# A nanobody against an HNH nuclease domain-containing protein

The surface covered by the starting nanobody comprised a strand, a helix and neighbouring loops of the target, an HNH nuclease domain-containing protein from Enterobacteriaceae. All structures and binding effects described here were computed and remain untested by experiment.

Target sequence: MKTISIPLEEVRRIFELDPKSPSGLRWMVAPNHRIKCGMPAGSKVGNGYYQVKIAGISYGAHRVVWSIANGEIPQGMTIDHIDRNPGNNEISNLRLADKYLQARNRKPYKRVGMAGKSKGNIHLRKSGRYDATVGINGTVYYSSGRDKSVLQAWIQEMLDKHQAQPNK

Starting nanobody: QVQLQESGGGSVQAGGSLRLSCVASGSISSIKVMDWYRQAPGKQRELVAGINRFGIPYYGDFVKGRFTISRDNAKNTVYLQMDSLKPEDTAVYYCAAYVLTSSGRTATYWGHGTQVTVSS

Structure prediction before any mutation:
Amino acid sequence: MKTISIPLEEVRRIFELDPKSPSGLRWMVAPNHRIKCGMPAGSKVGNGYYQVKIAGISYGAHRVVWSIANGEIPQGMTIDHIDRNPGNNEISNLRLADKYLQARNRKPYKRVGMAGKSKGNIHLRKSGRYDATVGINGTVYYSSGRDKSVLQAWIQEMLDKHQAQPNK
Amino acid sequence: QVQLQESGGGSVQAGGSLRLSCVASGSISSIKVMDWYRQAPGKQRELVAGINRFGIPYYGDFVKGRFTISRDNAKNTVYLQMDSLKPEDTAVYYCAAYVLTSSGRTATYWGHGTQVTVSS
Repeated sequence: MKTISIPLEEVRRIFELDPKSPSGLRWMVAPNHRIKCGMPAGSKVGNGYYQVKIAGISYGAHRVVWSIANGEIPQGMTIDHIDRNPGNNEISNLRLADKYLQARNRKPYKRVGMAGKSKGNIHLRKSGRYDATVGINGTVYYSSGRDKSVLQAWIQEMLDKHQAQPNK
Repeated sequence: QVQLQESGGGSVQAGGSLRLSCVASGSISSIKVMDWYRQAPGKQRELVAGINRFGIPYYGDFVKGRFTISRDNAKNTVYLQMDSLKPEDTAVYYCAAYVLTSSGRTATYWGHGTQVTVSS
């Protein structure tokens, strides 16, 4: 099972992040003679999301924005809007979501994130490896690897798994 | 439908080693995450180590390099090699797995636990 993979090298060549653009993206490489470099990229679709096209294939703009900033989206992950506004593609409003760990009977949390701070951290070593930490119920958990997006996914997975049962 | 069985627990002197195993069996399509938890008397169950769905191991910082988790996907087995054991490691150790079953359901399954006792 897979979502359409973001062609990372191509999106980084074609688009640039631009908070002033409605989609969060602007063209760096014009796709035709009617579009100029620097123009806003992407179109809003009927469900409120923005999309961009590359060689006839549509991609969610939020996925492209996240990928330009952070790299490859790991298999089985989605990119969610934190404020639940599908038109808000500011990088700070986008997060990895781990569909494998969602339970169908999961109770809604009361409003969370009043402090807004993530309990996770990722640090790049000189060797090119990343160190990742996440705090759960007063204990810090540690992992490392060469793929930042995989470690970001792990942090989110840990937070999702343990948020519903803080005392257990 | 899915069962997890821990083994390898026992009694050991401080500084000793134990190797825990957890075998998953039943109607399994794939195992996505495998974790080890422990629970000492009077304490909350705590996550010790795990392997995420990308095969990346992770550990609580209290492990301090003393434990190593590994996985044999062909046997649906996860191992926890525990070295330099301390009396504080005394607990019942539980295996947990997030599993995609053959029927297409995903769920977390727990083993029955294996006792680890470390004498000073």

Numbering runs sequentially along each chain, without an antibody scheme. The binder's CDR2 and adjoining framework hydrogen-bonded to the target strand from Val140 to Ser143 and lay against the helix from Val150 to His162. Binder Asp35 formed a salt bridge with target Lys161, while CDR3 reached target loop residues Tyr100 and Leu101. Each mutant was made from, and compared with, the best design so far, the incumbent.

## p.Pro57Thr

In the model, p.Pro57Thr appeared beneficial to binding. This CDR2 position kept its backbone hydrogen bond to target Ser143, but the pose shifted: binder Asn52 gained a hydrogen bond to target Glu157, and binder Tyr98 lost its packing against target Tyr100. Threonine favors extended backbones and may have suited the strand pairing better than rigid proline. This mutant became the incumbent.

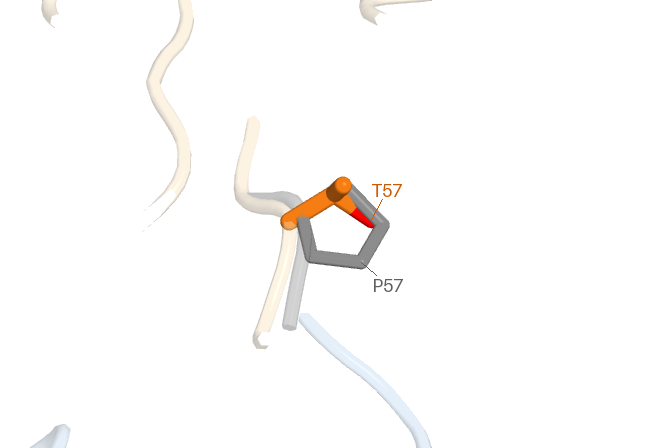
The p.Pro57Thr site, with the old side chain gray and the new one orange; target residues, blue in other close-ups, lie too far away to be drawn. In every panel, a dashed line is a polar contact in that particular model; some don't hold up in repeat predictions, and the text doesn't count them.

## p.Asn52Glu

What p.Asn52Glu produced was weaker predicted binding, with no reliable pose. The CDR2 asparagine had hydrogen-bonded to target Glu157. Glutamate probably replaced that hydrogen-bond donor with a repelling negative charge, and Asn52 stayed.

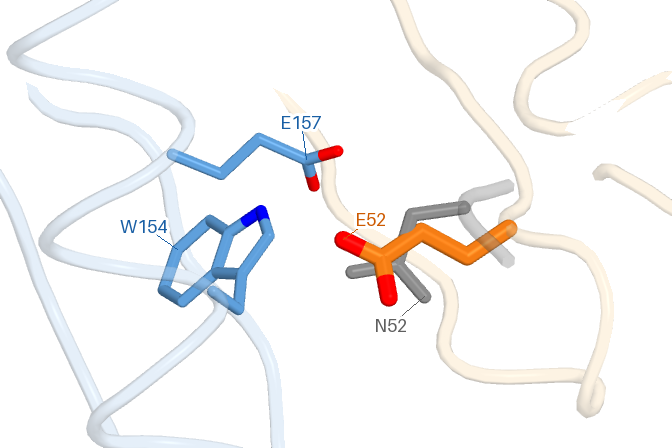
The p.Asn52Glu mutation laid onto the earlier pose, with target Trp154 and Glu157.

## p.Tyr59Arg

Basically, p.Tyr59Arg pushed predicted binding sharply downward, leaving the placement uncertain. Tyr59, in CDR2, had paired backbone to backbone with target Tyr142. Arginine could in principle make the same bond, so that contact did not explain the loss. The mutant was discarded.

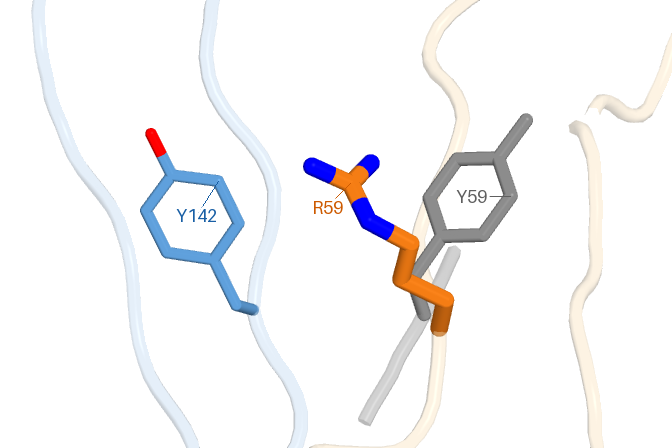
The p.Tyr59Arg mutation with target Tyr142.

## p.Tyr59Met

Next came p.Tyr59Met, and modelled binding was greatly diminished by it. The pairing with target Tyr142 again gave way to an unresolved pose. Since a neutral side chain also failed, charge alone seemed an unlikely cause; a flat, rigid ring may have supported this stretch of backbone. The incumbent stood.

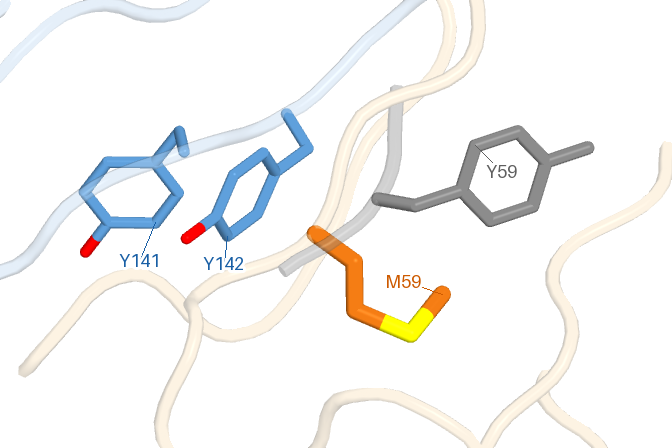
The p.Tyr59Met mutation with target Tyr141 and Tyr142.

## p.Tyr58Ile

As for p.Tyr58Ile, it badly hurt predicted binding. The CDR2 tyrosine had rested against Trp154 and Met158 of the target helix, whereas the mutant found no convincing orientation. Short, branched isoleucine presumably reproduced neither tyrosine's reach nor its polar tip, and was not kept.

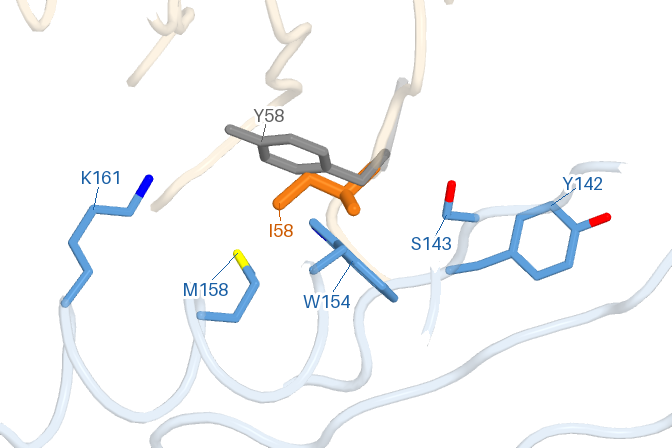
The p.Tyr58Ile mutation laid onto the earlier pose, with target residues including Trp154, Met158 and Lys161.

## p.Ile56Phe

After p.Ile56Phe, the binder was expected to bind far more loosely. Ile56, in CDR2, had nestled against target Val150, Leu151 and Trp154. Phenylalanine is also hydrophobic but gave no dependable pose, suggesting that this patch could not accommodate a broader ring. Isoleucine remained.

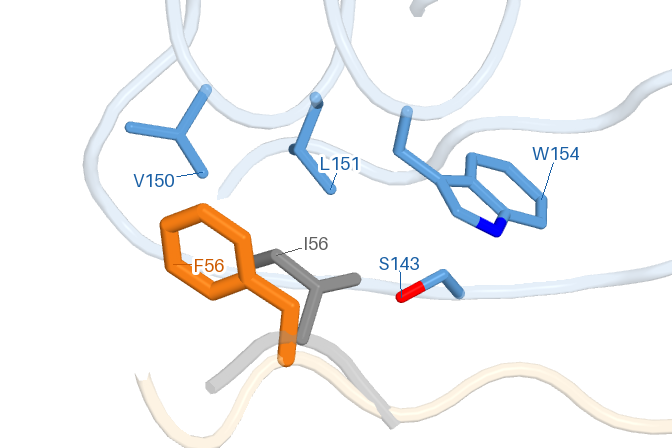
The p.Ile56Phe mutation laid onto the earlier pose, with target Ser143, Val150, Leu151 and Trp154.

## p.Ile56Phe and p.Arg105Trp

Together, p.Ile56Phe and p.Arg105Trp appeared highly detrimental to computed binding. Binder Arg105, in CDR3, had made no consistent target contact, and tryptophan there did not restore a credible complex. Phe56 had already failed alone, so little could be learned about position 105. Both mutations were dropped.

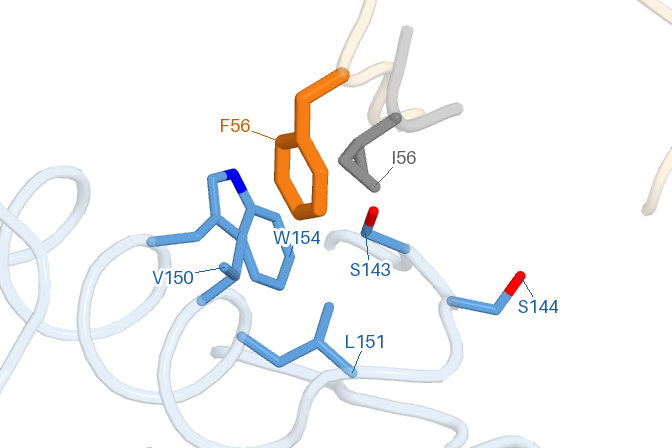
The p.Ile56Phe site of the double mutant, with target residues including Val150, Leu151 and Trp154.

## p.Lys32Ala and p.Thr57Pro

What p.Lys32Ala and p.Thr57Pro produced was much weaker predicted binding and an ill-defined pose. Lys32, in CDR1, had lacked a lasting target contact, while Thr57 had bonded through its backbone to target Ser143. Restoring proline undid the earlier gain, but the starting design had docked with proline, so alanine may have contributed too. Neither was retained.

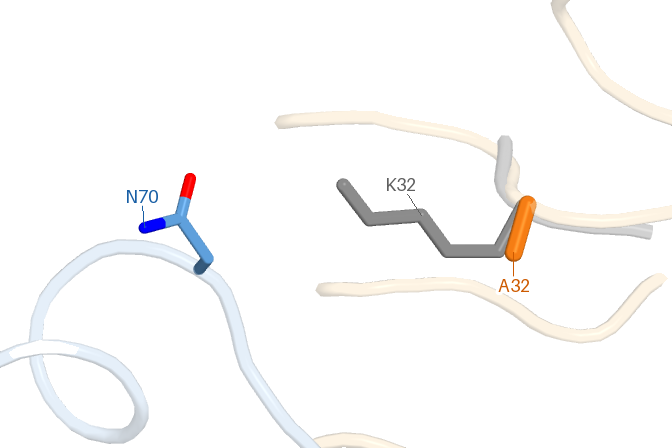
The p.Lys32Ala site laid onto the earlier pose, with target Asn70.

## p.Gly104Thr

Basically, p.Gly104Thr pushed predicted binding upward. This CDR3 glycine had only grazed target Arg12, and threonine made no persistent contact. As the pose shifted, binder Val33 gained packing against target Glu157 and binder Tyr98 against target Lys161, while binder Phe54 left target Val150. The benefit was presumably indirect, perhaps through a less flexible loop. This mutant became the incumbent.

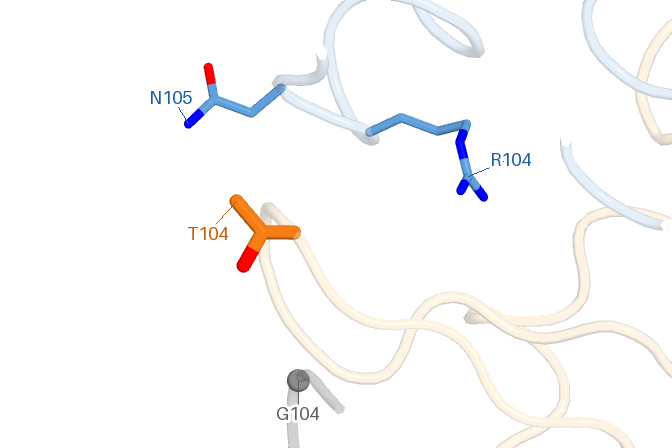
The p.Gly104Thr mutation in the new pose, with target Arg104 and Asn105.

## p.Thr57Gln and p.Thr104Gly

Here p.Thr57Gln was combined with p.Thr104Gly, and modelled binding was diminished. Gln57 preserved the backbone bond to target Ser143, and binder position 104 still had no regular partner. Binder Phe54 returned to target Val150 and binder Tyr98 left target Lys161, partly reversing the previous rearrangement. That fitted the return of glycine, although glutamine's share could not be separated. Both threonines stayed.

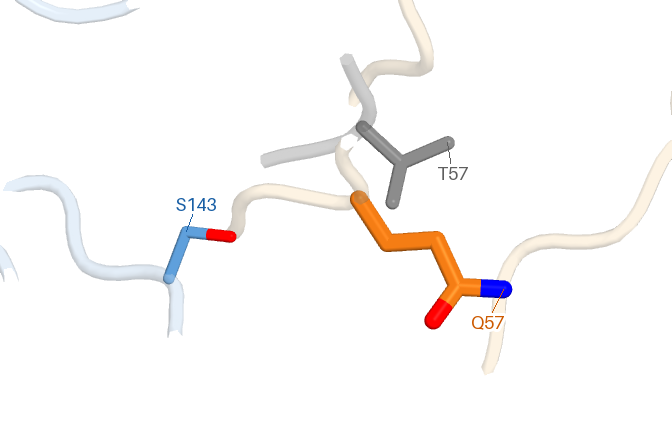
The p.Thr57Gln site with target Ser143.

## p.Tyr58Phe

Turning to p.Tyr58Phe, it severely hurt predicted binding. The packing against target Trp154 and Met158 gave way to an uncertain pose, although only a hydroxyl had been removed. Taken with the isoleucine result, this suggested that hydrophobic bulk was insufficient and that the polar tip mattered. Tyr58 was kept.

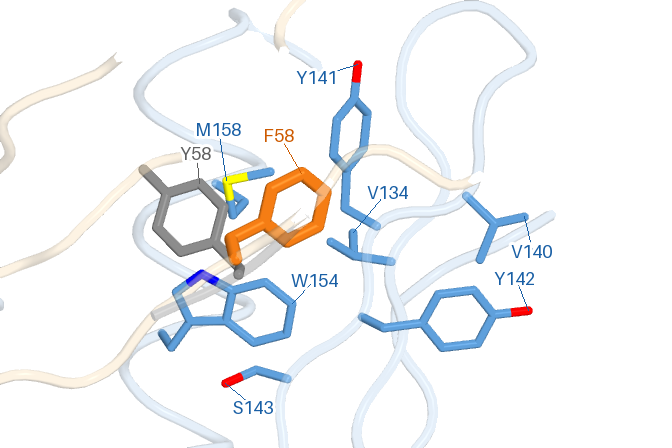
The p.Tyr58Phe mutation laid onto the earlier pose, with target residues including Tyr142, Trp154 and Met158.

## p.Lys32Tyr and p.Val33Ser

After p.Lys32Tyr and p.Val33Ser, both in CDR1, the binder was predicted to bind more tightly. Lys32 had merely brushed target Glu157, whereas Tyr32 lay against target Asp98, Tyr100 and Glu157. Val33 had pressed against target Glu157 and Lys161, and Ser33 hydrogen-bonded to both. In the shifted pose, binder Tyr37 bonded to target His162, while binder Tyr98 bonded to target Tyr100 and packed against target Glu157.

A broad ring and a small hydroxyl plausibly suited this charged surface, but neither mutation was tested alone. The double mutant became the incumbent.

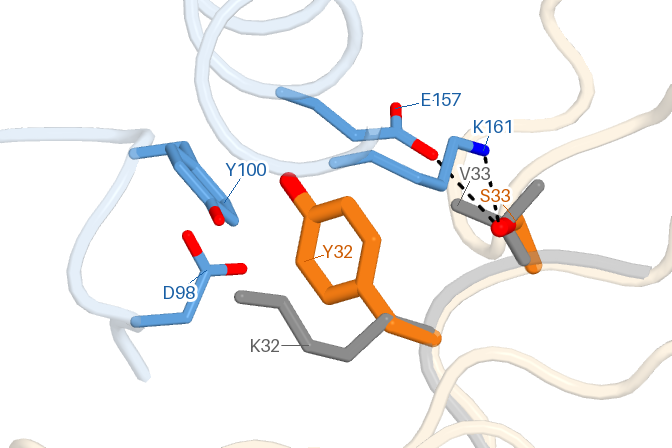
The p.Lys32Tyr and p.Val33Ser mutations in the new pose, with target Asp98, Tyr100, Glu157 and Lys161.

## p.Asp35Asn

In the model, p.Asp35Asn appeared strongly detrimental to binding. The CDR1 aspartate had formed a salt bridge with target Lys161; asparagine instead hydrogen-bonded to target Arg12, in a different pose. As the two side chains are nearly the same shape, the charge had probably anchored the orientation. Asp35 stayed.

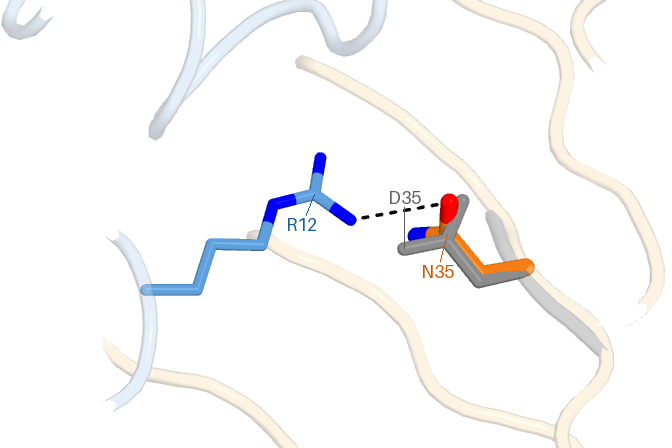
The p.Asp35Asn mutation in the new pose, with target Arg12.

## p.Phe54Met and p.Ser103Asp

What p.Phe54Met and p.Ser103Asp produced was essentially unaltered predicted binding. In CDR2, Phe54 had leaned on target Leu101, and methionine leaned on target Val150 instead, trading one hydrophobic contact for another. In CDR3, Ser103 had skimmed target Gly76 and Lys99, and aspartate skimmed target Thr3 and Lys99. Both sites seemed tolerant, though opposing effects could have cancelled. The incumbent remained.

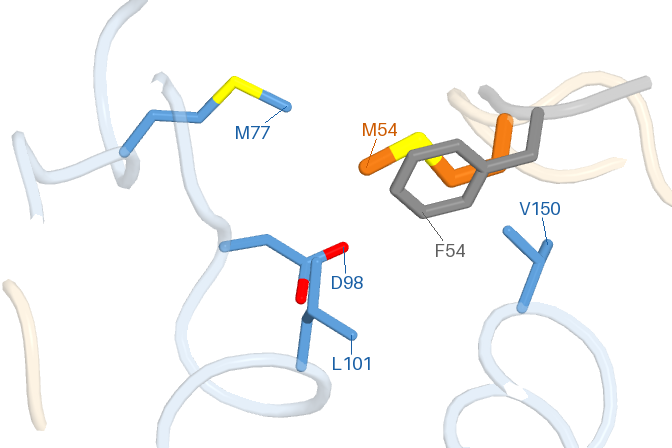
The p.Phe54Met site with target Met77, Asp98, Leu101 and Val150.

## p.Phe54Ser and p.Leu100Trp

Basically, p.Phe54Ser with p.Leu100Trp pushed predicted binding steeply downward. Ser54 gave up the packing against target Leu101 and scarcely reached target Asn70. In CDR3, Leu100 had lightly touched target Gln75, Asp98 and Tyr100, while tryptophan settled against target Met77. The pose shifted, costing binder Tyr32 its packing against target Tyr100, and binder Ser33 and Tyr37 their bonds to target Glu157 and His162, respectively. Lost hydrophobic cover, added bulk or both could have been responsible, and neither mutation was kept.

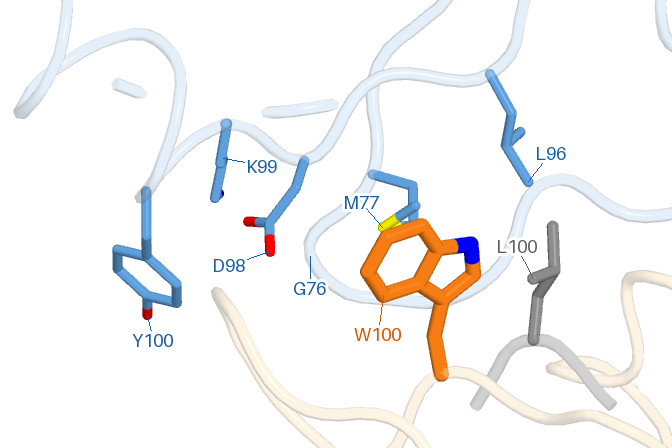
The p.Leu100Trp site with target residues including Met77, Asp98 and Tyr100.

## p.Tyr59Trp

Here p.Tyr59Trp was examined, and modelled binding was enhanced by it. Tryptophan kept the backbone pairing with target Tyr142 and added packing against target Tyr142 and Ser143. Nearby, binder Asp61 gained a hydrogen bond to the backbone of target Val140 and packing against target Tyr142. Given the arginine and methionine results, the position seemed to favor an aromatic ring, with the larger one covering more of the strand. This mutant became the incumbent.

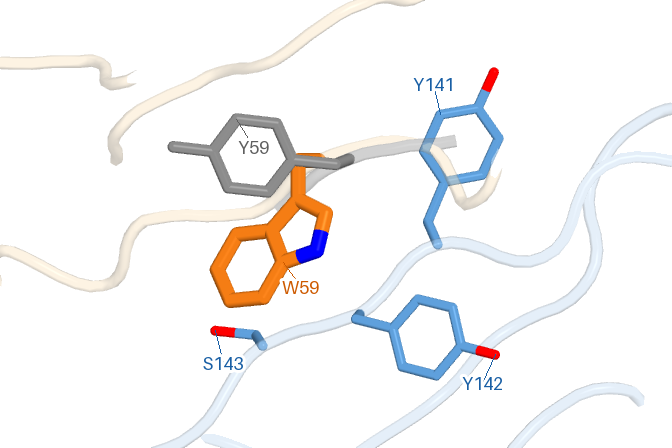
The p.Tyr59Trp mutation with target Tyr141, Tyr142 and Ser143.

## The final design

That last mutant was the best overall, carrying p.Lys32Tyr, p.Val33Ser, p.Pro57Thr, p.Tyr59Trp and p.Gly104Thr. Its interface was confidently modelled, and its predicted binding was far better than the starting nanobody's.

Final nanobody: QVQLQESGGGSVQAGGSLRLSCVASGSISSIYSMDWYRQAPGKQRELVAGINRFGITYWGDFVKGRFTISRDNAKNTVYLQMDSLKPEDTAVYYCAAYVLTSSTRTATYWGHGTQVTVSS

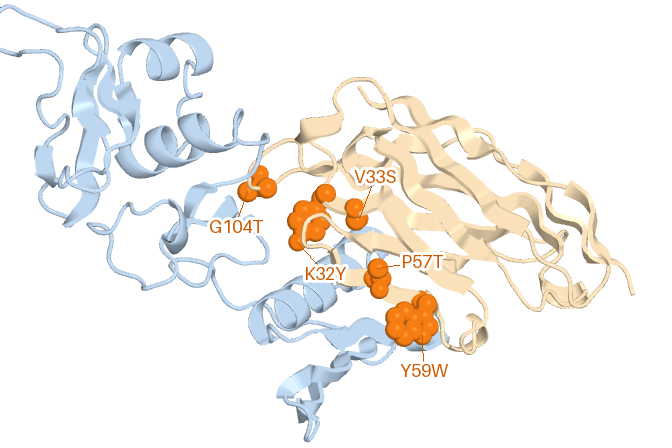
The final complex, with the target pale blue, the binder pale orange and the side chains that differ from the start as orange spheres.

## What the target wants from a binder

Along the target strand, the predictions favored backbone hydrogen bonds from binder positions 47, 57, 59 and 61, with threonine at 57 and a large aromatic at 59. Against the hydrophobic part of the helix, they favored isoleucine at binder position 56 and tyrosine at 58, whose hydrogen bond to target Lys161 in the final model may explain why phenylalanine fell short.

Around target Glu157 and Lys161, they favored polar partners on the binder: a negative charge at 35, asparagine at 52, and Ser33 paired with Tyr32. Threonine was preferred to glycine at binder position 104, apparently indirectly, and hydrophobic character at 54 seemed prudent.

The models argued against a carboxylate facing target Glu157, neutralizing binder Asp35, putting a ring at 56, removing the hydroxyl at 58, or placing a flexible, nonaromatic side chain at 59.